# Designing a minibinder against a Eubacteriales protein annotated as immunoglobulin

The surface this binder covers is a patch of strands bordered by loops rich in charged and polar side chains. It belongs to a Eubacteriales protein annotated as immunoglobulin, possibly one domain of it. The binder is a helical protein of 91 residues that meets the patch with its second and third helices.

Target sequence: MRLEPSERETIILFSDADDTASVYTFDKKLKARLKELHRRQPDKIYPDSKGRSGSACFIVPKNCISIREPYSEERRRAASERAKQAGYKPPVRGTTPKSE

Starting binder: MSFEEVAEELRRGMRDLERALEEGEDPEDVNSELTQLFMPHLGAMRRMIMRMRDKEEARRAWEEMLELWRMYKRQKRILYRAIAEERARRQ

Here is the predicted structure of the unmutated complex.
């Protein structure tokens, strides 16, 4: 059965009482990462469903859930200015966080 | 479908899965079905609540969604216990 894109949701569900979160998703990159993390640490990251129609659900330690700071031009410029004042040449692409 | 129809469908499905476990179905299979039932319904209910213009309607819907979430967590606790017991027997 085909789902609309808005129905292919990613849900991260936990409460203050939980030590773990449920990560339910259709996102291909996130599924691949969760499968790899499960392979490396099956006691800590493991499936909570057999999967259906492209979905997956994993149990994840809550302390693994974080939000990265969005990239900004001002952060890049400030880092470049500090490097120039210290006599350091800026690294190529080493100061830009990945969007994922 | 209305919010109440989605909520009732979820409630009925969870009761059906509770019976399936009592009737001896594999707890790992029941657990997978419960996850795949609950998560899409939670998403659907959330989307419906976000579109509600009446704040009192949204509040009541949110309260029902929380009640269903409590039911889900209770069933998960039972299922995880059953899965652990089954795995211990196989060792």
């Amino acid at each position: 059965m085909r789902l609309e894109p808005s129905e292919r949701e990613t849900i991260i569900l936990f409460s203050d009482a939980d030590d773990t979160a449920s990560v339910y998703t259709f996102d291909k990159k996130l599924k691949a990462r969760l499968k790899e993390l499960h392979r490396r640490q099956p006691d800590k990251i493991y499936p909570d469903s057999k999967g259906r129609s492209g979905s997956a659900c994993f149990i994840v330690p809550k302390n693994c859930i974080s939000i990265r700071e969005p990239y900004s031009e001002e952060r890049r410029r400030a880092a470049s200015e500090r490097a120039k004042q210290a006599g350091y040449k800026p690294p190529v692409r080493g100061t830009t966080p990945k969007s994922e | 479908m209305s919010f109440e129809e989605v909520a009732e469908e979820l409630r009925r499905g969870m009761r059906d899965l509770e019976r399936a476990l009592e009737e001896g179905e594999d707890p790992e299979d029941v657990n997978s079905e419960l996850t795949q039932l609950f998560m899409p319904h939670l998403g659907a209910m959330r989307r419906m609540i976000m579109r509600m213009r009446d704040k009192e309607e949204a509040r009541r819907a949110w309260e029902e969604m929380l009640e269903l979430w409590r039911m889900y967590k209770r069933q998960k606790r039972i299922l995880y216990r059953a899965i652990a017991e089954e795995r211990a027997r196989r060792q």

All structures and binding effects here are computed, and only experiments could confirm them. Each round makes a mutation in the template, the best design so far, and is compared with it.

## Round 1: F38→L

Binder F38, in helix 2, grazes target L13. What does a smaller hydrophobic residue do there?

Result: F38→L lowers predicted affinity. Leucine still grazes L13, and binder K73 gains a salt bridge to target D18. However, binder Q36 loses target G51 and the R52 backbone, and binder P40 leaves target Y24. The ring may help position the helix, and it stays.

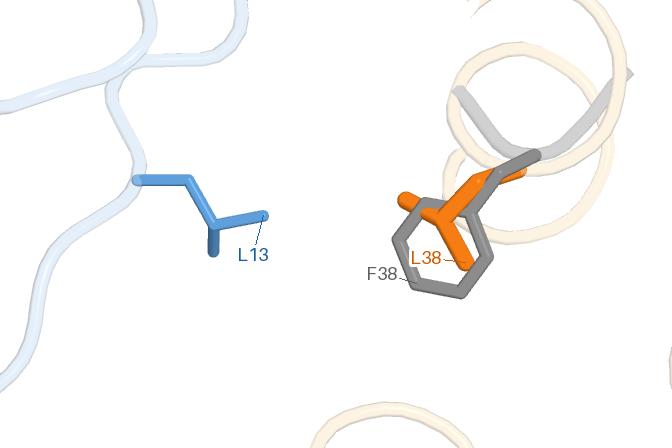
F38→L beside target L13, with the old side chain gray, the new one orange and target residues blue. These views use one predicted model apiece and draw its polar contacts as dashes; a bond that most other predictions lack is treated as absent in the text.

## Round 2: R46→H

Binder R46, in helix 2, forms a salt bridge with target E9. How does histidine compare?

Result: Predicted binding is essentially unchanged by R46→H. The shorter, mostly neutral histidine makes no lasting target contact, and binder Q36 slips off target G51. The bridge seems dispensable, perhaps because binder R47 also pairs with E9. The template keeps arginine.

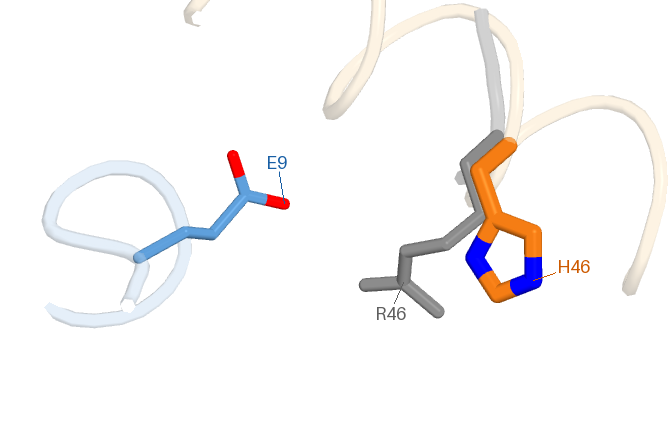
R46→H near target E9.

## Round 3: M39→L

Binder M39, in helix 2, rests against target Y24. What happens with leucine?

Result: With M39→L, predicted binding is reduced. Leucine still meets Y24, but binder Y80 stops packing against target D48. A branched side chain may fit the strands less comfortably than flexible methionine, which is retained.

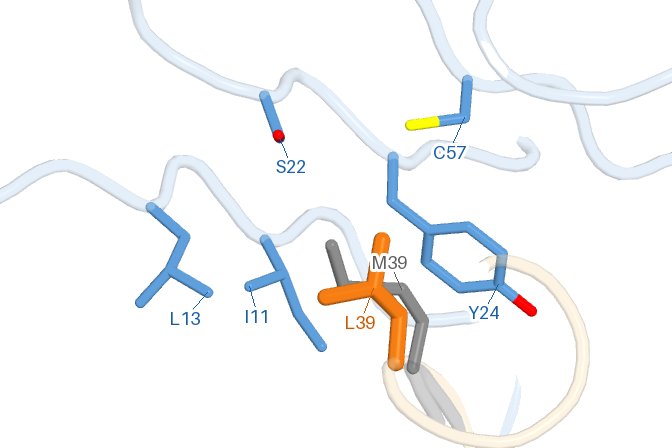
M39→L with target I11, L13, S22, Y24 and C57.

## Round 4: K76→A

Binder K76, in helix 3, forms a salt bridge with target D48. How much does that matter?

Result: Predicted affinity is far lower for K76→A. No reliable bound arrangement emerges, so new contacts cannot be described. Alanine has neither charge nor reach, which suggests that the bridge anchors the binder. Lysine stays.

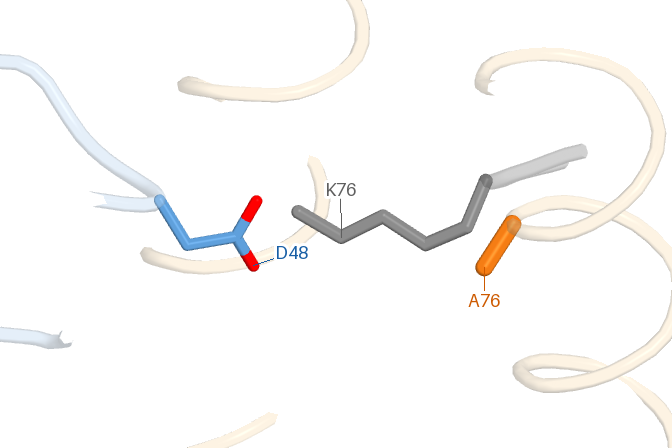
K76→A near target D48.

## Round 5: A44→H

Binder A44, in helix 2, only brushes target E9. What follows from enlarging it?

Result: A44→H leaves predicted affinity about level. Histidine brushes E9 just as lightly, so this position seems to have room without offering a useful partner. The template is unchanged.

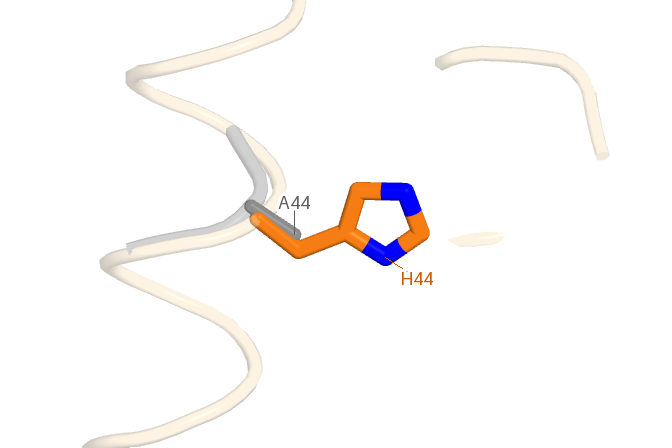
A44→H, with no target residue close enough to draw.

## Round 6: Q36→E

Binder Q36, in helix 2, lies against target S49, G51 and R52, hydrogen bonding to the R52 backbone. What does a negative charge do here?

Result: Predicted binding is improved by Q36→E. Glutamate keeps the packing and trades the backbone bond for hydrogen bonds to target S49 and S55. Binder M39 also reaches target L13. A carboxylate accepts hydrogen bonds well and probably suits this serine-bearing, positively charged loop. This design becomes the template.

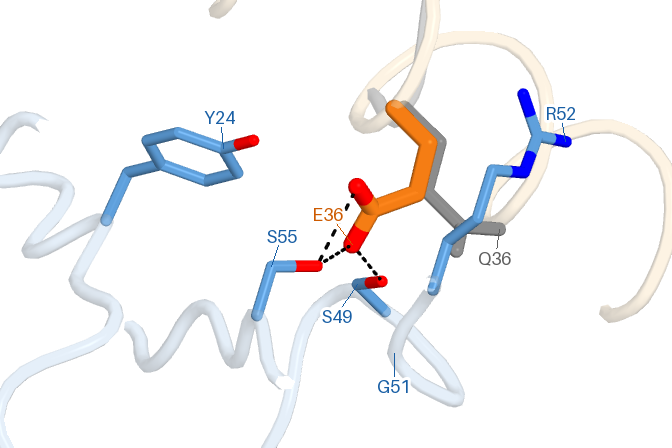
Q36→E with target Y24, S49, G51, R52 and S55.

## Round 7: G43→A

Binder G43, in helix 2, sits at the edge of contact with target E9 and I11. What does adding a methyl group do?

Result: G43→A gives lower predicted affinity. Alanine touches the same residues faintly, while binder E36 loses its bond to target S49, and binder M39 and P40 part from target L13 and Y24, respectively. Glycine likely lets the helix lie closer, and it is kept.

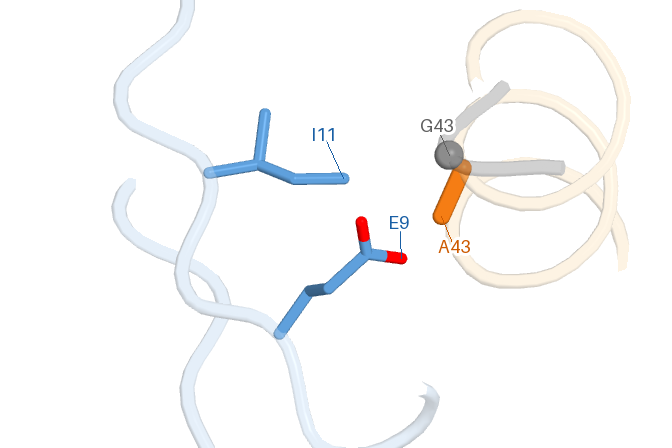
G43→A near target E9 and I11.

## Round 8: M39→L

With E36 in the template, binder M39 touches both target L13 and Y24. How does leucine fare in this setting?

Result: This time M39→L greatly reduces predicted binding. Leucine holds Y24 but misses L13, and binder E36 loses its bond to target S49. The penalty exceeds that of round 3, perhaps because there is now a better fit to disturb. Methionine remains.

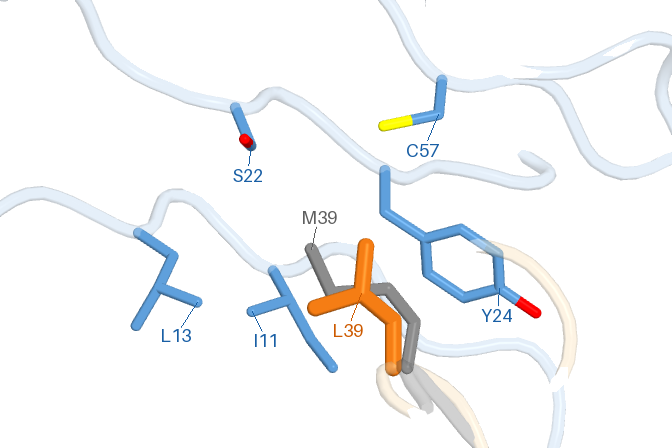
M39→L in the E36 template, with target I11, L13, S22, Y24 and C57.

## Round 9: N31→Q

Binder N31, in helix 2, hydrogen bonds to target D48. What if its amide sits one carbon farther out?

Result: Predicted affinity is lower with N31→Q. Glutamine leans on D48 without the hydrogen bond, suggesting that its amide overshoots. A new salt bridge between binder E36 and target R52 does not compensate, and the mutation is dropped.

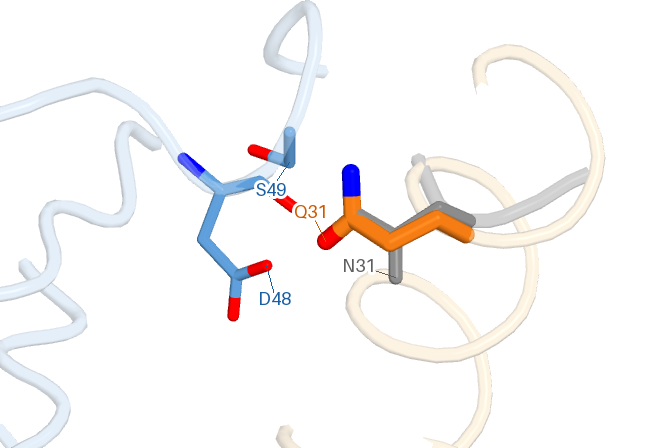
N31→Q beside target D48 and S49.

## Round 10: N31→S

How does a shorter polar residue serve at binder position 31?

Result: N31→S reduces predicted binding. Serine scarcely reaches target D48 and the hydrogen bond is gone, although binder E36 again pairs with target R52. Polarity apparently helps only at the proper length, so asparagine stays.

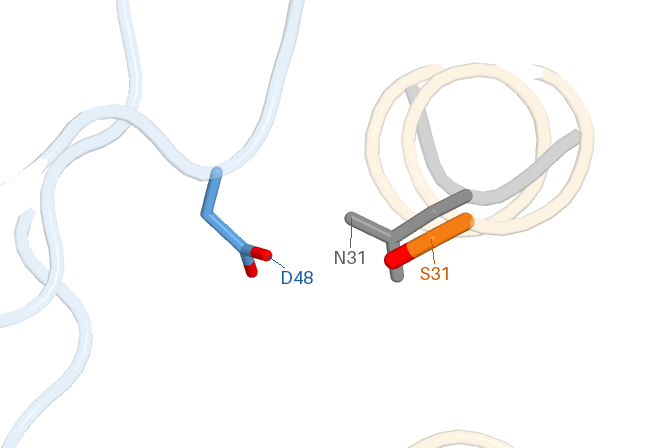
N31→S near target D48.

## Round 11: M39→V

What does the compact side chain of valine do at binder position 39?

Result: Predicted affinity falls far lower with M39→V. Valine keeps target Y24 and exchanges target L13 for I11, while binder E36 gains a hydrogen bond to Y24. Both branched replacements miss L13, which points to methionine's reach as useful. Valine's weaker helix preference may add to the cost. The template stands.

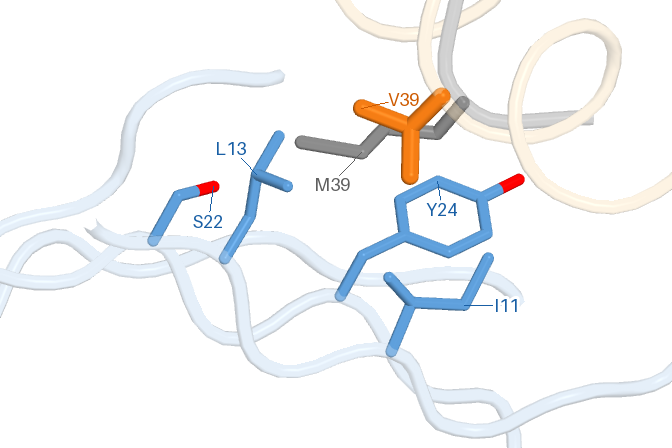
V39 in place of M39, with target I11, L13, S22 and Y24.

## Round 12: N31→V

How does a small nonpolar residue fare at binder position 31, facing target D48?

Result: N31→V sharply reduces predicted binding. Valine only skims D48 and cannot hydrogen bond to it, and binder Y80 loses its own bond to D48. New contacts, binder K76 bonding to target S22 and Y80 resting on target Y46, do not make up for this. Valine is discarded.

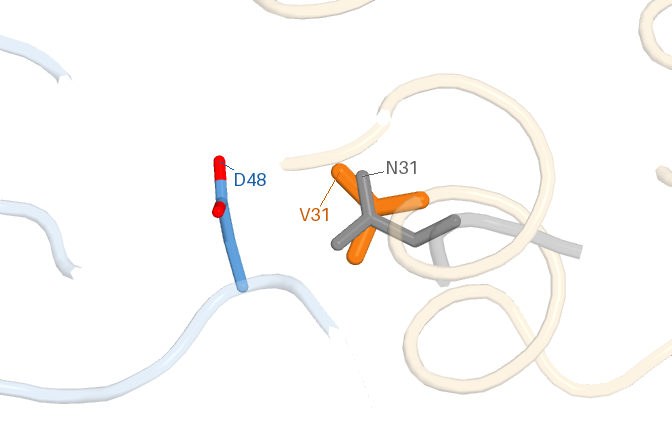
N31→V near target D48.

## Round 13: N31→L

Leucine is close to asparagine in shape but nonpolar. What does it do at binder position 31?

Result: For N31→L, predicted affinity is much lower. Leucine presses against target D48 with no hydrogen bond, binder Y80 again loses its bond there, and binder M39 leaves target L13. Both nonpolar replacements disturb Y80 and cost more than the polar ones, suggesting that D48 needs polar surroundings. N31 is retained.

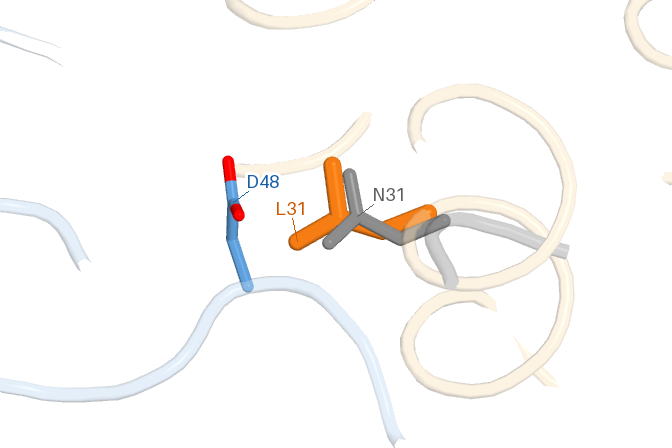
N31→L beside target D48.

## Round 14: E36→R

What happens when the charge at binder position 36 is reversed?

Result: Predicted binding is greatly reduced by E36→R. Arginine bonds to the backbone of target K50 but gives up the serine hydrogen bonds and the packing along the loop. Binder M39 also loses target L13. Extra bulk and repulsion from target K50 and R52 are plausible causes. Glutamate stays.

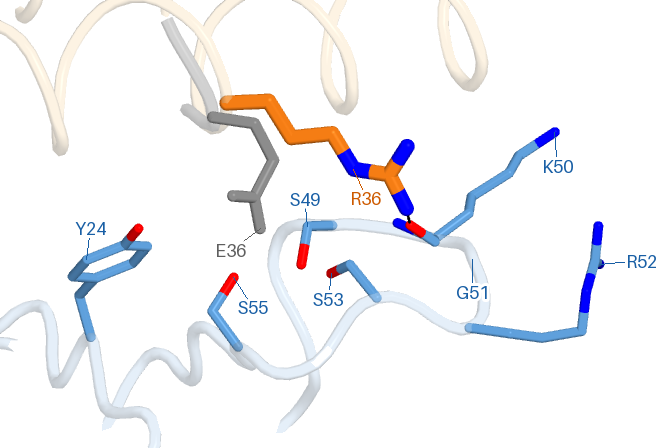
E36→R with target Y24 and the loop residues S49, K50, G51, R52, S53 and S55.

## Round 15: T35→A

Binder T35, in helix 2, bonds to the backbone of target D48 and nestles against target S49 and C57. What does trimming it do?

Result: T35→A makes predicted affinity far lower. Alanine loses the hydrogen bond and the packing, keeping only faint contact with D48 and S49. Binder E36 loses its S49 bond and bridges to target R52. Threonine's hydroxyl and methyl probably both help seat the loop, and it is kept.

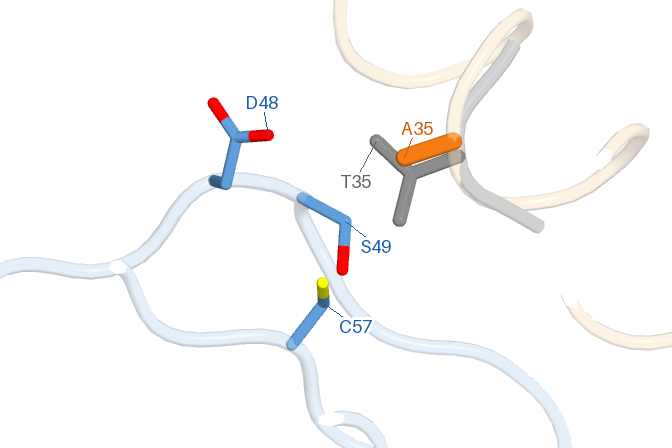
T35→A with target D48, S49 and C57.

## Round 16: M71→E

Binder M71, in helix 3, has no persistent contact with the target. What does glutamate do there?

Result: Predicted affinity is higher with M71→E. Glutamate makes no persistent contact either, so the contacts do not explain the gain. It might favor the binder's own fold or its overall charge balance. This design becomes the template.

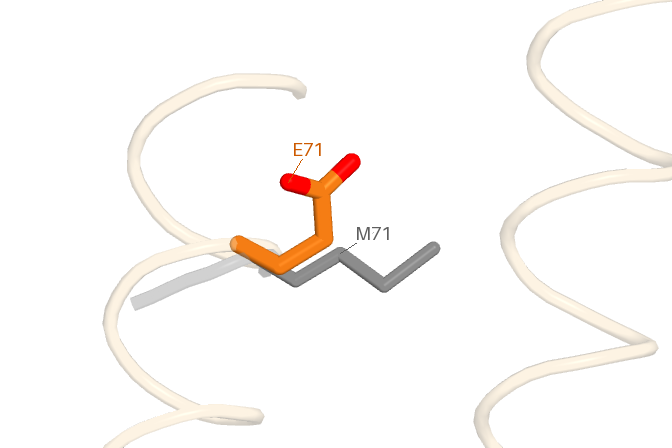
M71→E, with no target residue close enough to draw.

## Round 17: K73→Q

Binder K73, in helix 3, lightly touches target S15 and D18. What is the effect of removing its charge?

Result: K73→Q leaves predicted binding much reduced. Glutamine makes the same light contacts, but helix 2 rearranges its hold. Binder E33 loses its salt bridge to target R52, while binder E36 abandons target S49 and S55 for R52 and the G51 backbone. Lysine's attraction to D18 may help orient the binder, though the local contacts do not show this. K73 stays.

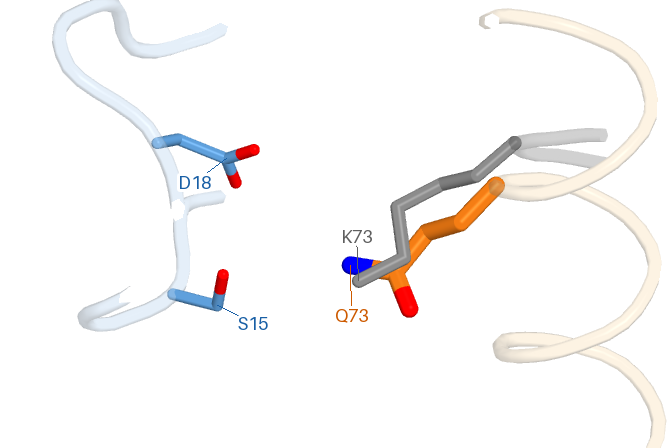
K73→Q near target S15 and D18.

## The best design

The best design carries Q36→E + M71→E, and its predicted affinity is far higher than that of the starting binder. Its interface is modelled with confidence.

Final binder: MSFEEVAEELRRGMRDLERALEEGEDPEDVNSELTELFMPHLGAMRRMIMRMRDKEEARRAWEEMLELWREYKRQKRILYRAIAEERARRQ

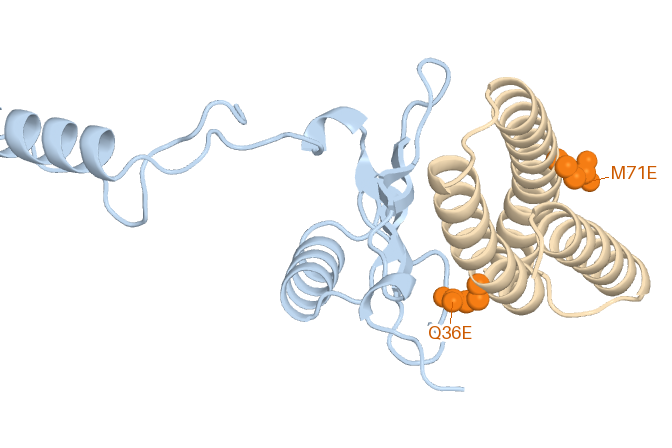
The final complex, with the target pale blue, the binder pale orange and the mutated side chains as orange spheres.

## What this target wants

The predictions favor polar partners around target D48: lysine at binder position 76, asparagine at 31, threonine at 35 and, untested directly, the hydroxyl of binder Y80. Along the adjoining loop, they favor glutamate at binder position 36, bonded to target S49 and S55. Binder D29 and E33, also untested, pair with target K50 and R52. A salt bridge from binder E36 to R52 appears only in designs with reduced predicted binding, so an added contact need not mean progress.

Over the strands, the predictions favor methionine at binder position 39, covering target I11, L13 and Y24, supported by binder F38 and G43. In helix 3 they prefer binder K73 and E71, although neither has a firm target partner. Binder positions 44 and 46 tolerate histidine.

The binder changes to avoid, by these predictions, are nonpolar residues at 31, alanine at 35, 43 or 76, arginine at 36, leucine at 38, branched residues at 39 and glutamine at 73.